# A nanobody against a Syntrophomonadaceae universal stress protein

The target was a universal stress protein from a Syntrophomonadaceae bacterium.

Target sequence: MLKKIMVAYDEHLGAVKALDLAIEIAKSVGGEIYIVSAYMTIDNPSRHAFLETLQAEAAERVLREGITVYTKLQAGGKVLGETLVRNAEDLLVDLVVIGTHNRGAIGKIMFGSVSDYVVRNVKCPVLIVK

Starting nanobody, numbered sequentially along the chain: QVQLQESGGGLVQPGGSLRLSCAASGSTISGYEVGWYRQAPGKQREPVAISTSGGRTAYAEPVKGRFTISRDNAQNKVYLQMNSLKPEDTAVYYCWLWDYNGVEPSWGQGTQVTVSS

Predicted structure:
């Protein structure tokens, strides 16, 4: 049962598609959505403010659908993917939904360092949205 | 260990107003995500409002324009101002907080709001 759905969310285009798909899944199963964004340092306030804006916009989209949503802007160490994996494990999420960057080698899906870490290390099902 | 205590609920006539308060202890609300949700008898809980760590707000469609979430970081409290109340707003209202060290969001025991003539 896919009751707890985590969306790893940031500014990349695939994140919006990932959120939209997560919303459709949550509607189908009566699930709730956890929007989690990670950042490396509190010494970069412009990054923090930017991610806050993205989270507010994402949360509003989920709220409009009547879906229970929580947001977290999580400070982490230099391996931000580890922070996301830890959050997914601690919450016992049923599904992680994450977008791709669509950059790099011809004909290949390119992950950023964060999404690559999450895909390789999280223990629950992962839905990758292109 | 975060503890949340909601208050300010009660019986109110349609069109009336209430202000809910949520006192937090065991963690500061400053810099963390807070929000409100509600649950009516026999229904699934539904979201009401969110205030992000930077103070941006978002509202569920049924309450948009009538409810306002706010915070007082100095007193470590979250508020929900509810105006133009309707019978459909009758529910137990819960605040939640998800701090830096929290495994999952914390929530309180709720406060009952009843909108009835």
């Amino acid at each position: 049962m896919l009751k707890k759905i985590m969306v790893a969310y940031d500014e990349h285009l695939g994140a919006v598609k990932a959120l939209d798909l997560a919303i459709e899944i949550a509607k189908s199963v009566g699930g709730e959505i956890y929007i989690v964004s990670a950042y490396m340092t509190i010494d970069n306030p412009s990054r923090h403010a930017f991610l806050e804006t993205l989270q507010a916009e994402a949360a509003e989209r989920v709220l409009r659908e009547g879906i229970t949503v929580y947001t977290k802007l999580q400070a982490g160490g230099k391996v931000l993917g580890e922070t996301l994996v830890r959050n997914a494990e601690d919450l016992l999420v049923d599904l992680v939904v994450i977008g791709t960057h669509n950059r790099g080698a011809i004909g290949k899906i390119m992950f950023g360092s964060v999404s690559d870490y999450v895909v390789r290390n999280v223990k629950c099902p992962v839905l990758i949205v292109k | 260990q975060v503890q949340l205590q909601e208050s300010g609920g009660g019986l109110v006539q349609p069109g009336g107003s209430l202000r809910l308060s949520c006192a937090a202890s065991g963690s500061t609300i400053s810099g963390y995500e807070v929000g409100w949700y509600r649950q009516a008898p026999g229904k699934q809980r539904e979201p009401v409002a969110i205030s992000t760590s930077g103070g941006r707000t978002a509202y569920a469609e049924p309450v948009k324009g009538r409810f306002t979430i706010s915070r007082d970081n100095a007193q470590n409290k979250v508020y929900l101002q509810m105006n133009s109340l309707k019978p459909e707003d009758t529910a137990v209202y819960y605040c939640w907080l998800w701090d830096y060290n929290g495994v999952e969001p914390s929530w309180g025991q709720g406060t009952q709001v009843t909108v009835s003539s």

All structures and effects on binding described here are a model's predictions, plausible estimates that were not measured.

## CDR1 and the target's Tyr70 strand

The first round combined E33L and G102S, and came out far behind the starting nanobody in the prediction. Glu33 in CDR1 had rested against the target's Thr71, while Gly102 in CDR3 only grazed its Lys72. The variant could not be placed reliably, so neither mutation could be singled out.

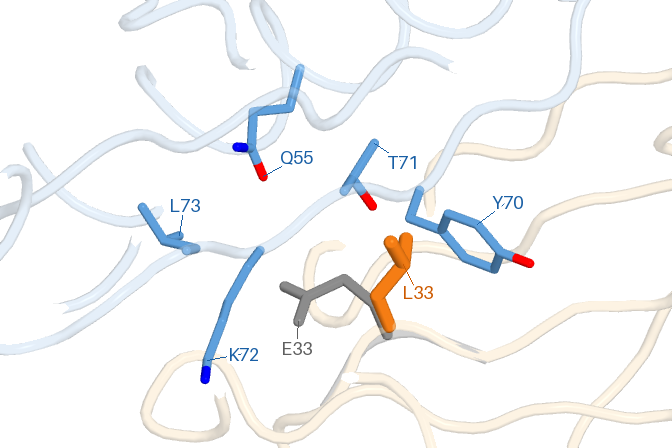
E33L overlaid on the earlier pose near target Tyr70 and Thr71, with the old side chain gray, the new one orange and target residues blue. In every panel, a dashed line is a polar contact in that particular model; the text follows the consensus of the predictions, so the two can differ.

Pairing E33L with S53Q put the design ahead in the prediction. Leu33 lay against the target's Tyr70, a reasonable partner for a hydrocarbon side chain. In CDR2, Gln53 gave up the serine's hydrogen bond to target Glu52 and only brushed that residue and Leu73. Elsewhere, the binder gained hydrogen bonds from Tyr37 to target Thr68 and from the Tyr59 backbone to target Glu60, but lost a salt bridge between its Arg45 and target Glu32. The gain may have reflected this wider reseating. This variant became the parent sequence.

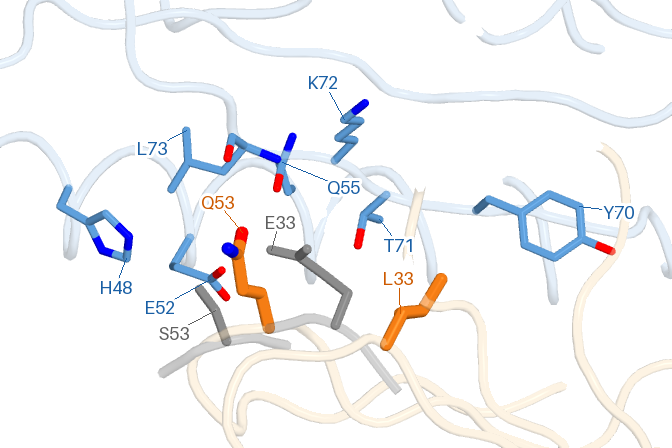
E33L and S53Q with target Glu52, Tyr70, Thr71 and Leu73.

## CDR2 along the target helix

With T52G and R56T, the prediction fell far behind the parent sequence. The binder's Thr52 and Arg56 had hydrogen-bonded to target Glu52 and Thr53, respectively, and both leaned on target Ala56. Shortening the two together probably took too much away from this helix, and no dependable pose emerged.

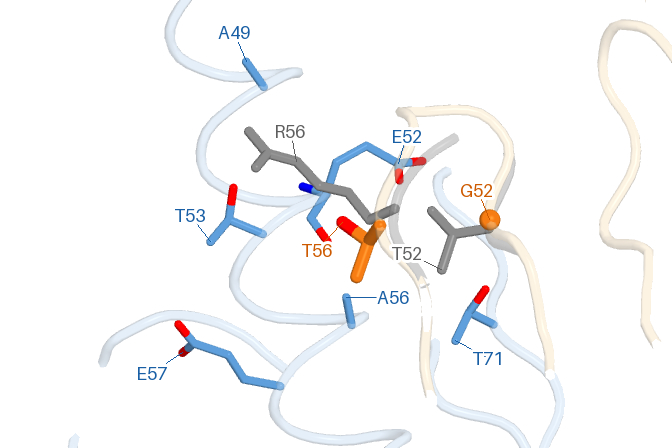
R56T and T52G overlaid on the earlier pose near target Glu52, Thr53 and Ala56.

Q53P, G54S and W98Q also came out far behind, leaving the binding mode unresolved. The binder's Gly54 had made a backbone hydrogen bond to target Glu52, which a neighboring proline and the loss of glycine's flexibility could both disturb. In CDR3, Trp98 had covered target Tyr34, Tyr70, Lys72 and Leu91, a broad surface that glutamine could hardly fill. Either region might have been responsible.

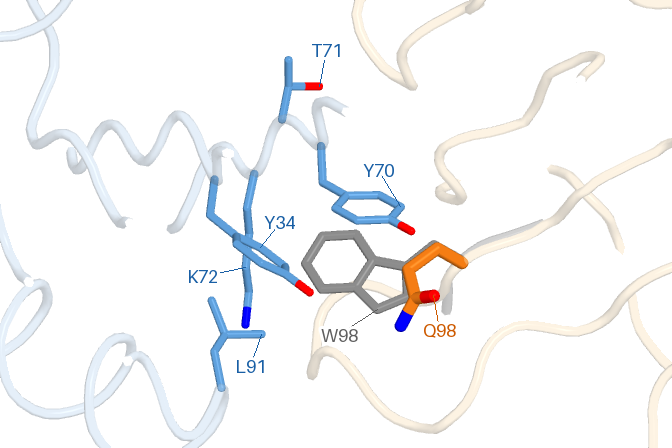
W98Q overlaid on the earlier pose among target Tyr34, Tyr70, Lys72 and Leu91.

The next round, L33F with R56S and P105S, landed far behind in the prediction. The binder's Leu33 and Pro105 had both touched target Tyr70, so one partner of that ring grew bulkier while another turned small and polar. Serine also lacked Arg56's reach toward target Thr53. No trustworthy complex was available to separate these effects.

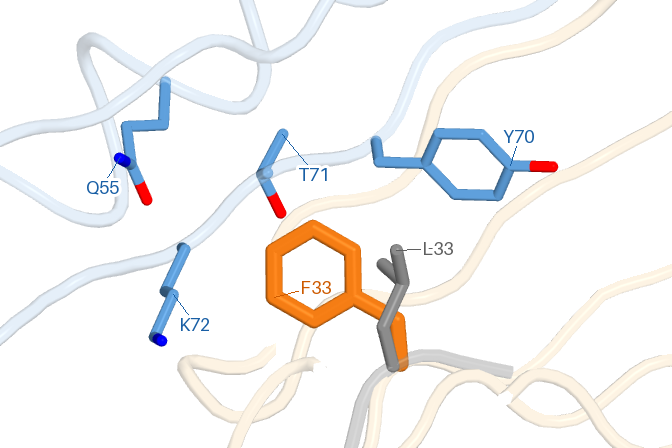
L33F overlaid on the earlier pose beside target Tyr70 and Thr71.

T57R and A58F left the design far behind as well, with its placement uncertain. The binder's Thr57 had scarcely met target Ala56, but its Ala58 sat against the helix at target Ala59 and Glu60. A phenyl ring may simply have been too large for a space occupied by a methyl group.

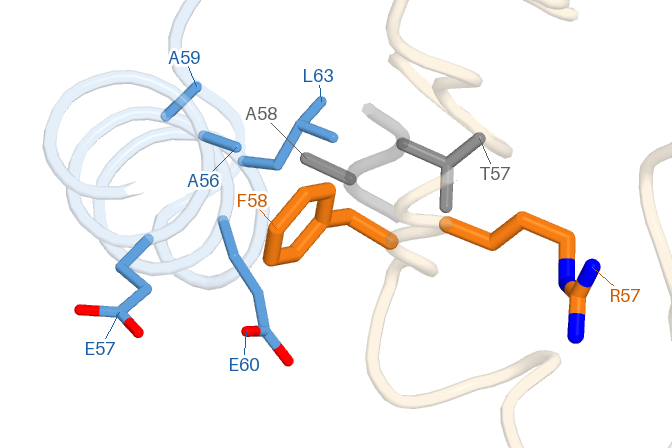
A58F and T57R by target Ala56, Ala59, Glu60 and Leu63.

A variant carrying I50E and T52V came out far behind and found no convincing pose. The binder's Ile50 had made a hydrophobic contact with target Leu63, where a carboxylate would be costly to bury. Valine kept the shape of the binder's Thr52 but lacked a hydroxyl for bonding to target Glu52. Both mutations plausibly hurt.

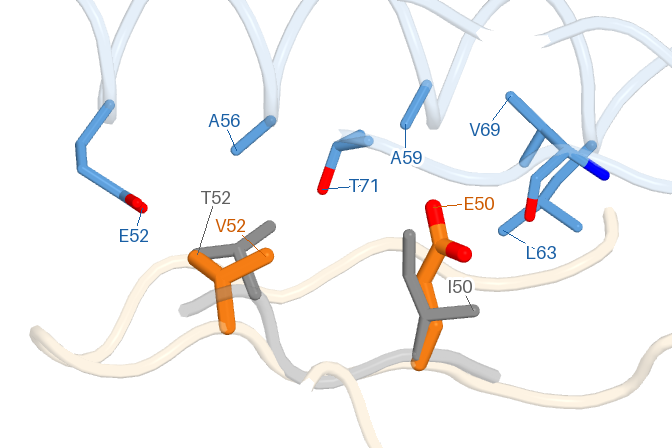
I50E and T52V overlaid on the earlier pose near target Glu52, Ala56 and Leu63.

Together, Q53L, Y100T and P105I put the prediction far behind the parent sequence. The binder's Gln53 had made only glancing contact, whereas its Tyr100 lay against target Lys72 and its Pro105 against target Tyr70. Losing an aromatic ring and a proline's rigidity may have unsettled CDR3, though the pose was too uncertain to tell.

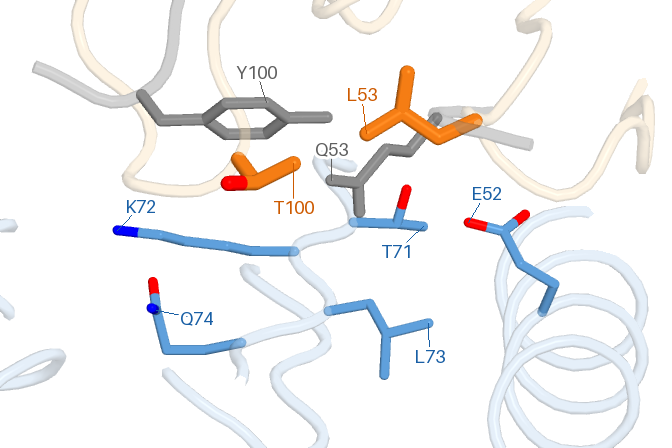
Y100T and Q53L overlaid on the earlier pose near target Glu52, Lys72 and Leu73.

## Binder positions 33 and 98 over the strand

L33E, Q53V and W98R came out ahead in the prediction. The restored Glu33 now touched target Tyr70 and Thr71 and hydrogen-bonded to both the side chain and backbone of Thr71, which leucine's side chain could not do. Arg98 covered less than the tryptophan had, but stayed against Tyr70 and also bonded to the Thr71 backbone. Val53 made no lasting contact.

The binder's Tyr37 moved its hydrogen bond from target Thr68 to Tyr70, while CDR2 lost some of its hold on the helix. Polar pairing with the strand seemed to outweigh the lost packing, and this variant became the parent sequence.

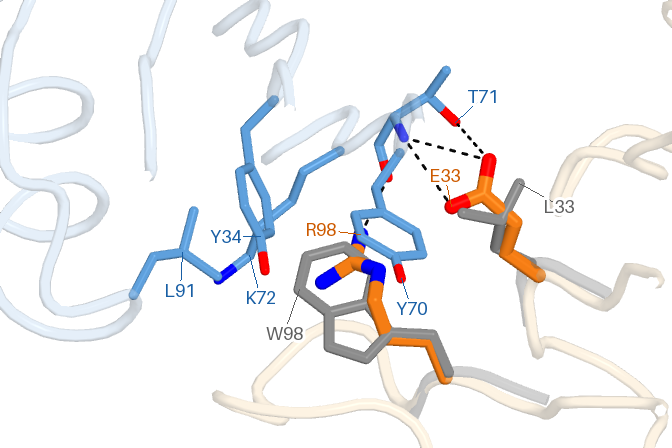
W98R and L33E with target Tyr34, Tyr70, Thr71 and Lys72.

Reversing two of those mutations, with E33L and R98W, sent the prediction far behind. Both side chains that had bonded to target Thr71 were replaced, and no reliable pose remained. This sequence differed from the previous parent only in having Val53 for Gln53. The Leu33 and Trp98 pairing therefore appeared to depend on position 53, for reasons the glutamine's faint contacts did not explain.

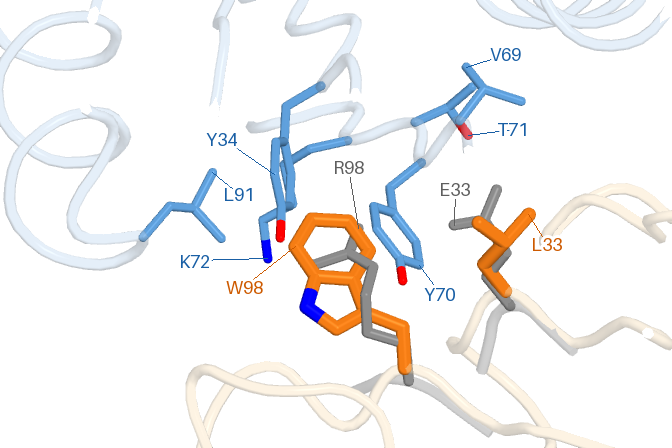
R98W and E33L with target Tyr34, Tyr70, Thr71 and Leu91.

E33L with V53Q likewise came out far behind, without a settled pose. The binder again lost Glu33's hydrogen bonds to target Thr71. This time the sequence differed from the previous parent only in having Arg98 for Trp98, so arginine was no improvement in that setting. It may have needed Glu33 as an oppositely charged partner over the strand.

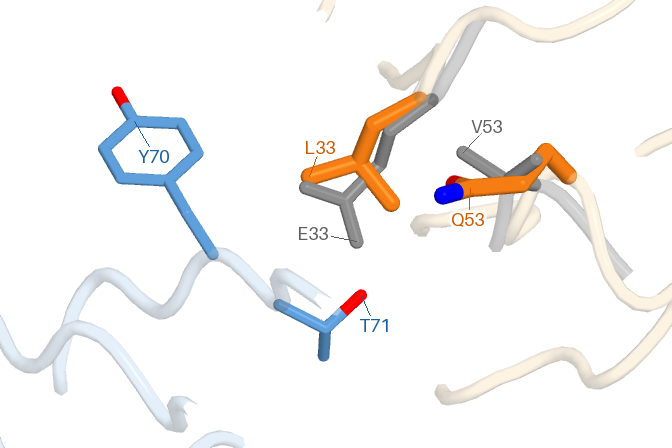
E33L and V53Q overlaid on the earlier pose, with target Tyr70 and Thr71.

When E33L and V53Q were joined by G102S, the design again fell far behind in the prediction. The binder's Gly102 had only skimmed target Leu91, and a serine there did not restore a credible complex. The other two mutations had already fared poorly without it, so little was learned about the serine itself.

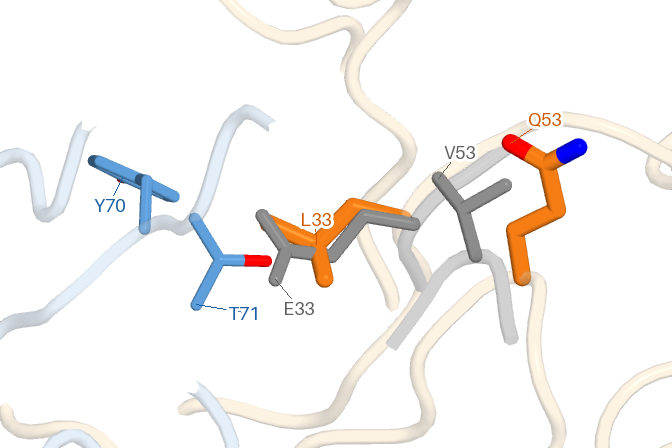
E33L and V53Q from the variant with G102S, overlaid on the earlier pose by target Tyr70 and Thr71.

## CDR2 and CDR3 on either side of the strand

R56K and G102K moved the design ahead in the prediction. The binder's Lys56 still rested on target Ala56 but dropped the arginine's contact with Thr53, and Lys102 had no steady partner. The visible gain was at the binder's Tyr100, which now lay against target Tyr34 and Thr71 and hydrogen-bonded to the Thr71 backbone, as Arg98 lost its own bond there. Replacing the glycine may have reshaped CDR3, although neither mutation was tested alone. Both were carried into the new parent sequence.

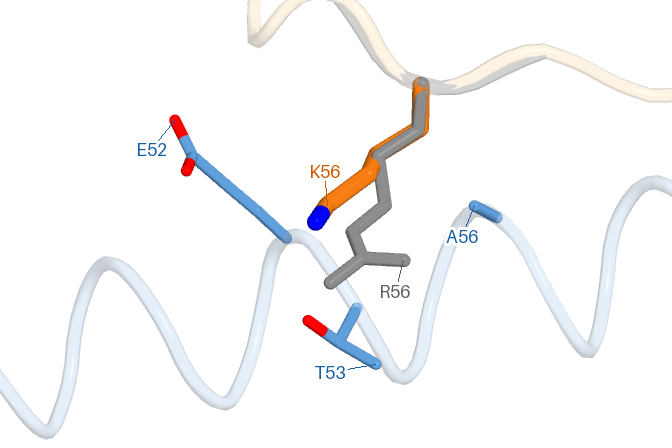
R56K beside target Glu52, Thr53 and Ala56.

The round with G54T and E104K came out far behind. The binder's Thr54 gained packing and a hydrogen bond with target Glu52, which the glycine had hardly reached. Lys104, however, lost the glutamate's salt bridge to target Lys4 and found no replacement, even though target Glu32 had been close by. The binder's Val103 also lost its backbone bond to Lys4, and its Pro47 left target Thr68. Releasing this end of CDR3 probably cost more than the new helix contact returned.

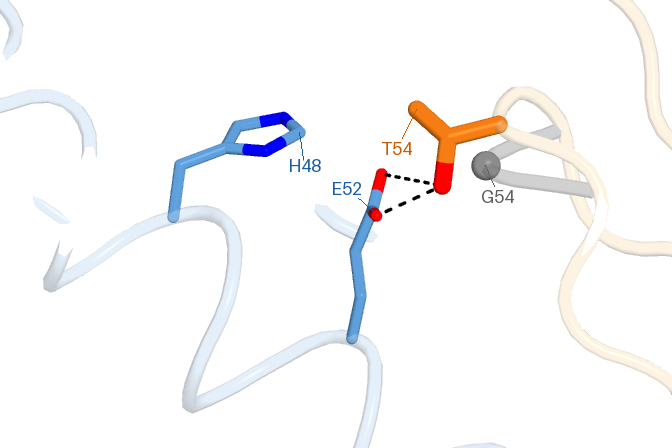
G54T beside target His48 and Glu52.

Y59R and Y100L came out behind in the prediction, though less severely. Leu100 kept the binder's packing against target Tyr34, Lys72 and Leu91, but lost the contact and hydrogen bond with Thr71. Arg59 only grazed the helix, and the backbone bond from that position to target Glu60 disappeared. A new hydrogen bond from the binder's Arg98 to target Tyr34 evidently did not compensate.

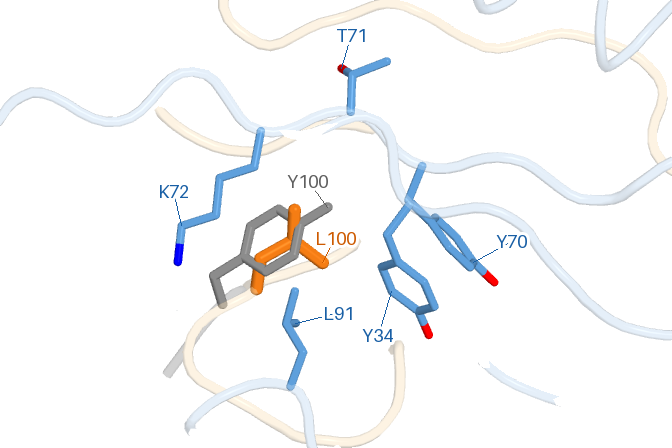
Y100L among target Tyr34, Thr71, Lys72 and Leu91.

With G54N and A58I, the prediction dropped far behind and offered no firm pose. The binder's Gly54 had been at the fringe of target Glu52, while its Ala58 still sat against target Ala59 and Glu60. As with phenylalanine earlier, crowding at position 58 was a likely cause, though losing the glycine might also have strained CDR2.

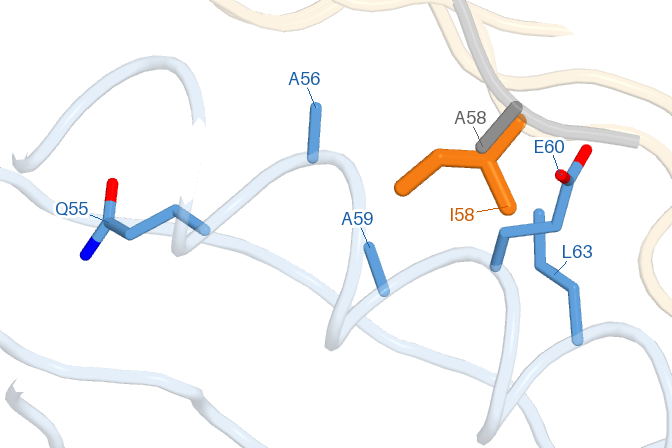
A58I overlaid on the earlier pose near target Ala59, Glu60 and Leu63.

Y59R, R98S and P105S ended up far behind the parent sequence, with no dependable placement. The binder's Arg98 and Pro105 had both pressed on target Tyr70, and two small serines would leave that ring less covered. Y59R had already appeared in a variant that lost the backbone bond to target Glu60, so it may have contributed.

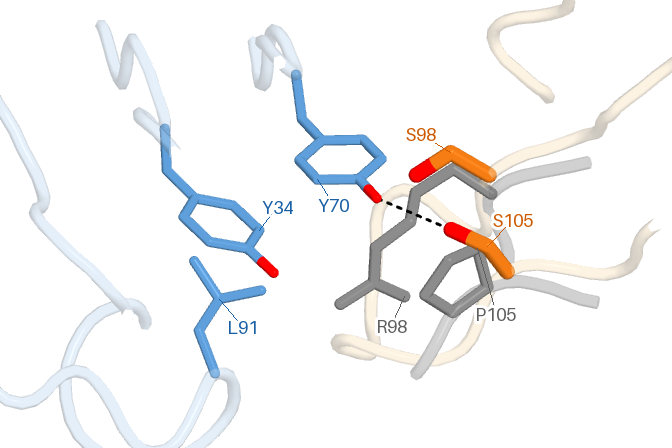
R98S and P105S with target Tyr34, Tyr70 and Leu91.

T52D, A58D and Y100K came out far behind in the prediction, and the complex was again unresolved. The binder's Thr52 had by then only brushed target Thr71. The new aspartates would face a helix bearing target Glu52 and Glu60, while Lys100 would replace a well-seated ring with a positive charge beside target Lys72. Repulsion was plausible at each site.

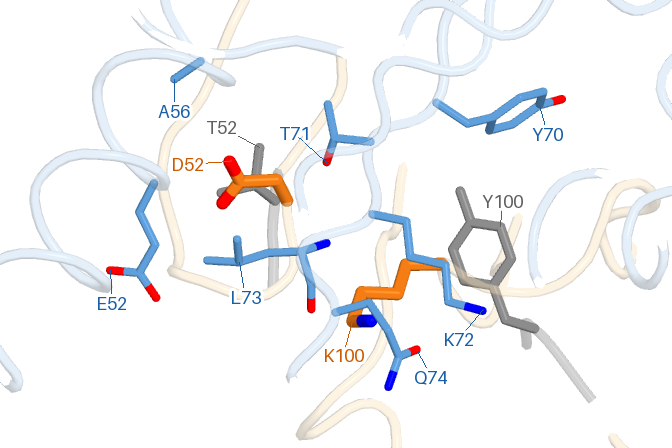
Y100K and T52D overlaid on the earlier pose near target Glu52, Thr71 and Lys72.

## The interface as a whole

The best design was the parent sequence established by R56K and G102K. It came out far ahead of the start, with a confidently predicted interface. Its net mutations were S53V, R56K, W98R and G102K, since position 33 had returned to glutamate.

Final nanobody: QVQLQESGGGLVQPGGSLRLSCAASGSTISGYEVGWYRQAPGKQREPVAISTVGGKTAYAEPVKGRFTISRDNAQNKVYLQMNSLKPEDTAVYYCWLRDYNKVEPSWGQGTQVTVSS

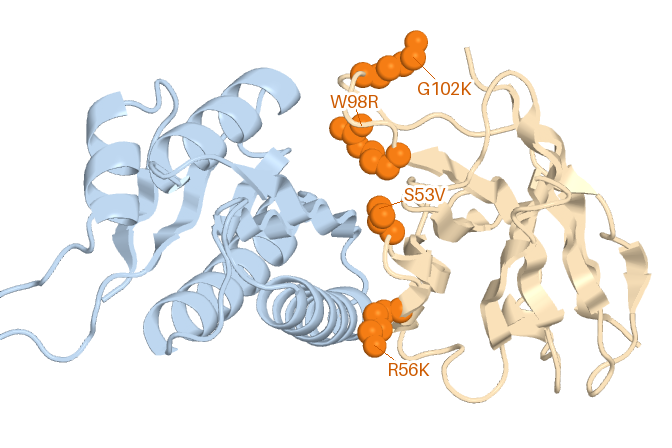
The whole final complex, with the target pale blue, the binder pale orange and side chains that differ from the start as orange spheres.

Mutations always came in groups, so preferences at single positions remained inferences. Above all, the predictions favored covering the target's Tyr70 and hydrogen-bonding to its Thr71. The binder's Trp96, Arg98 and Pro105 surrounded the ring, and its Tyr37 bonded to it. Glu33 supplied an acidic partner for Thr71, while Tyr100 combined a bond to that residue's backbone with aromatic packing against target Tyr34, Lys72 and Leu91.

Along the helix and adjoining loop, the predictions favored nonpolar Pro47 and Ile50 against target Leu63, a small Ala58, and the Tyr59 backbone bonded to target Glu60. Complementary charges lined the edges, pairing the binder's Glu61 with target Arg64, its Lys64 with target Glu60, and its Glu104 with target Lys4.

The predictions argued against bulk or negative charge at binder position 58, an acid at 50, a positive charge at 104, and replacing Tyr100 or Pro105. Positions 33, 53 and 98 were best treated as a set: Leu33 was favored only alongside Gln53 and Trp98, and the stronger predicted combination was Glu33 with Val53 and Arg98.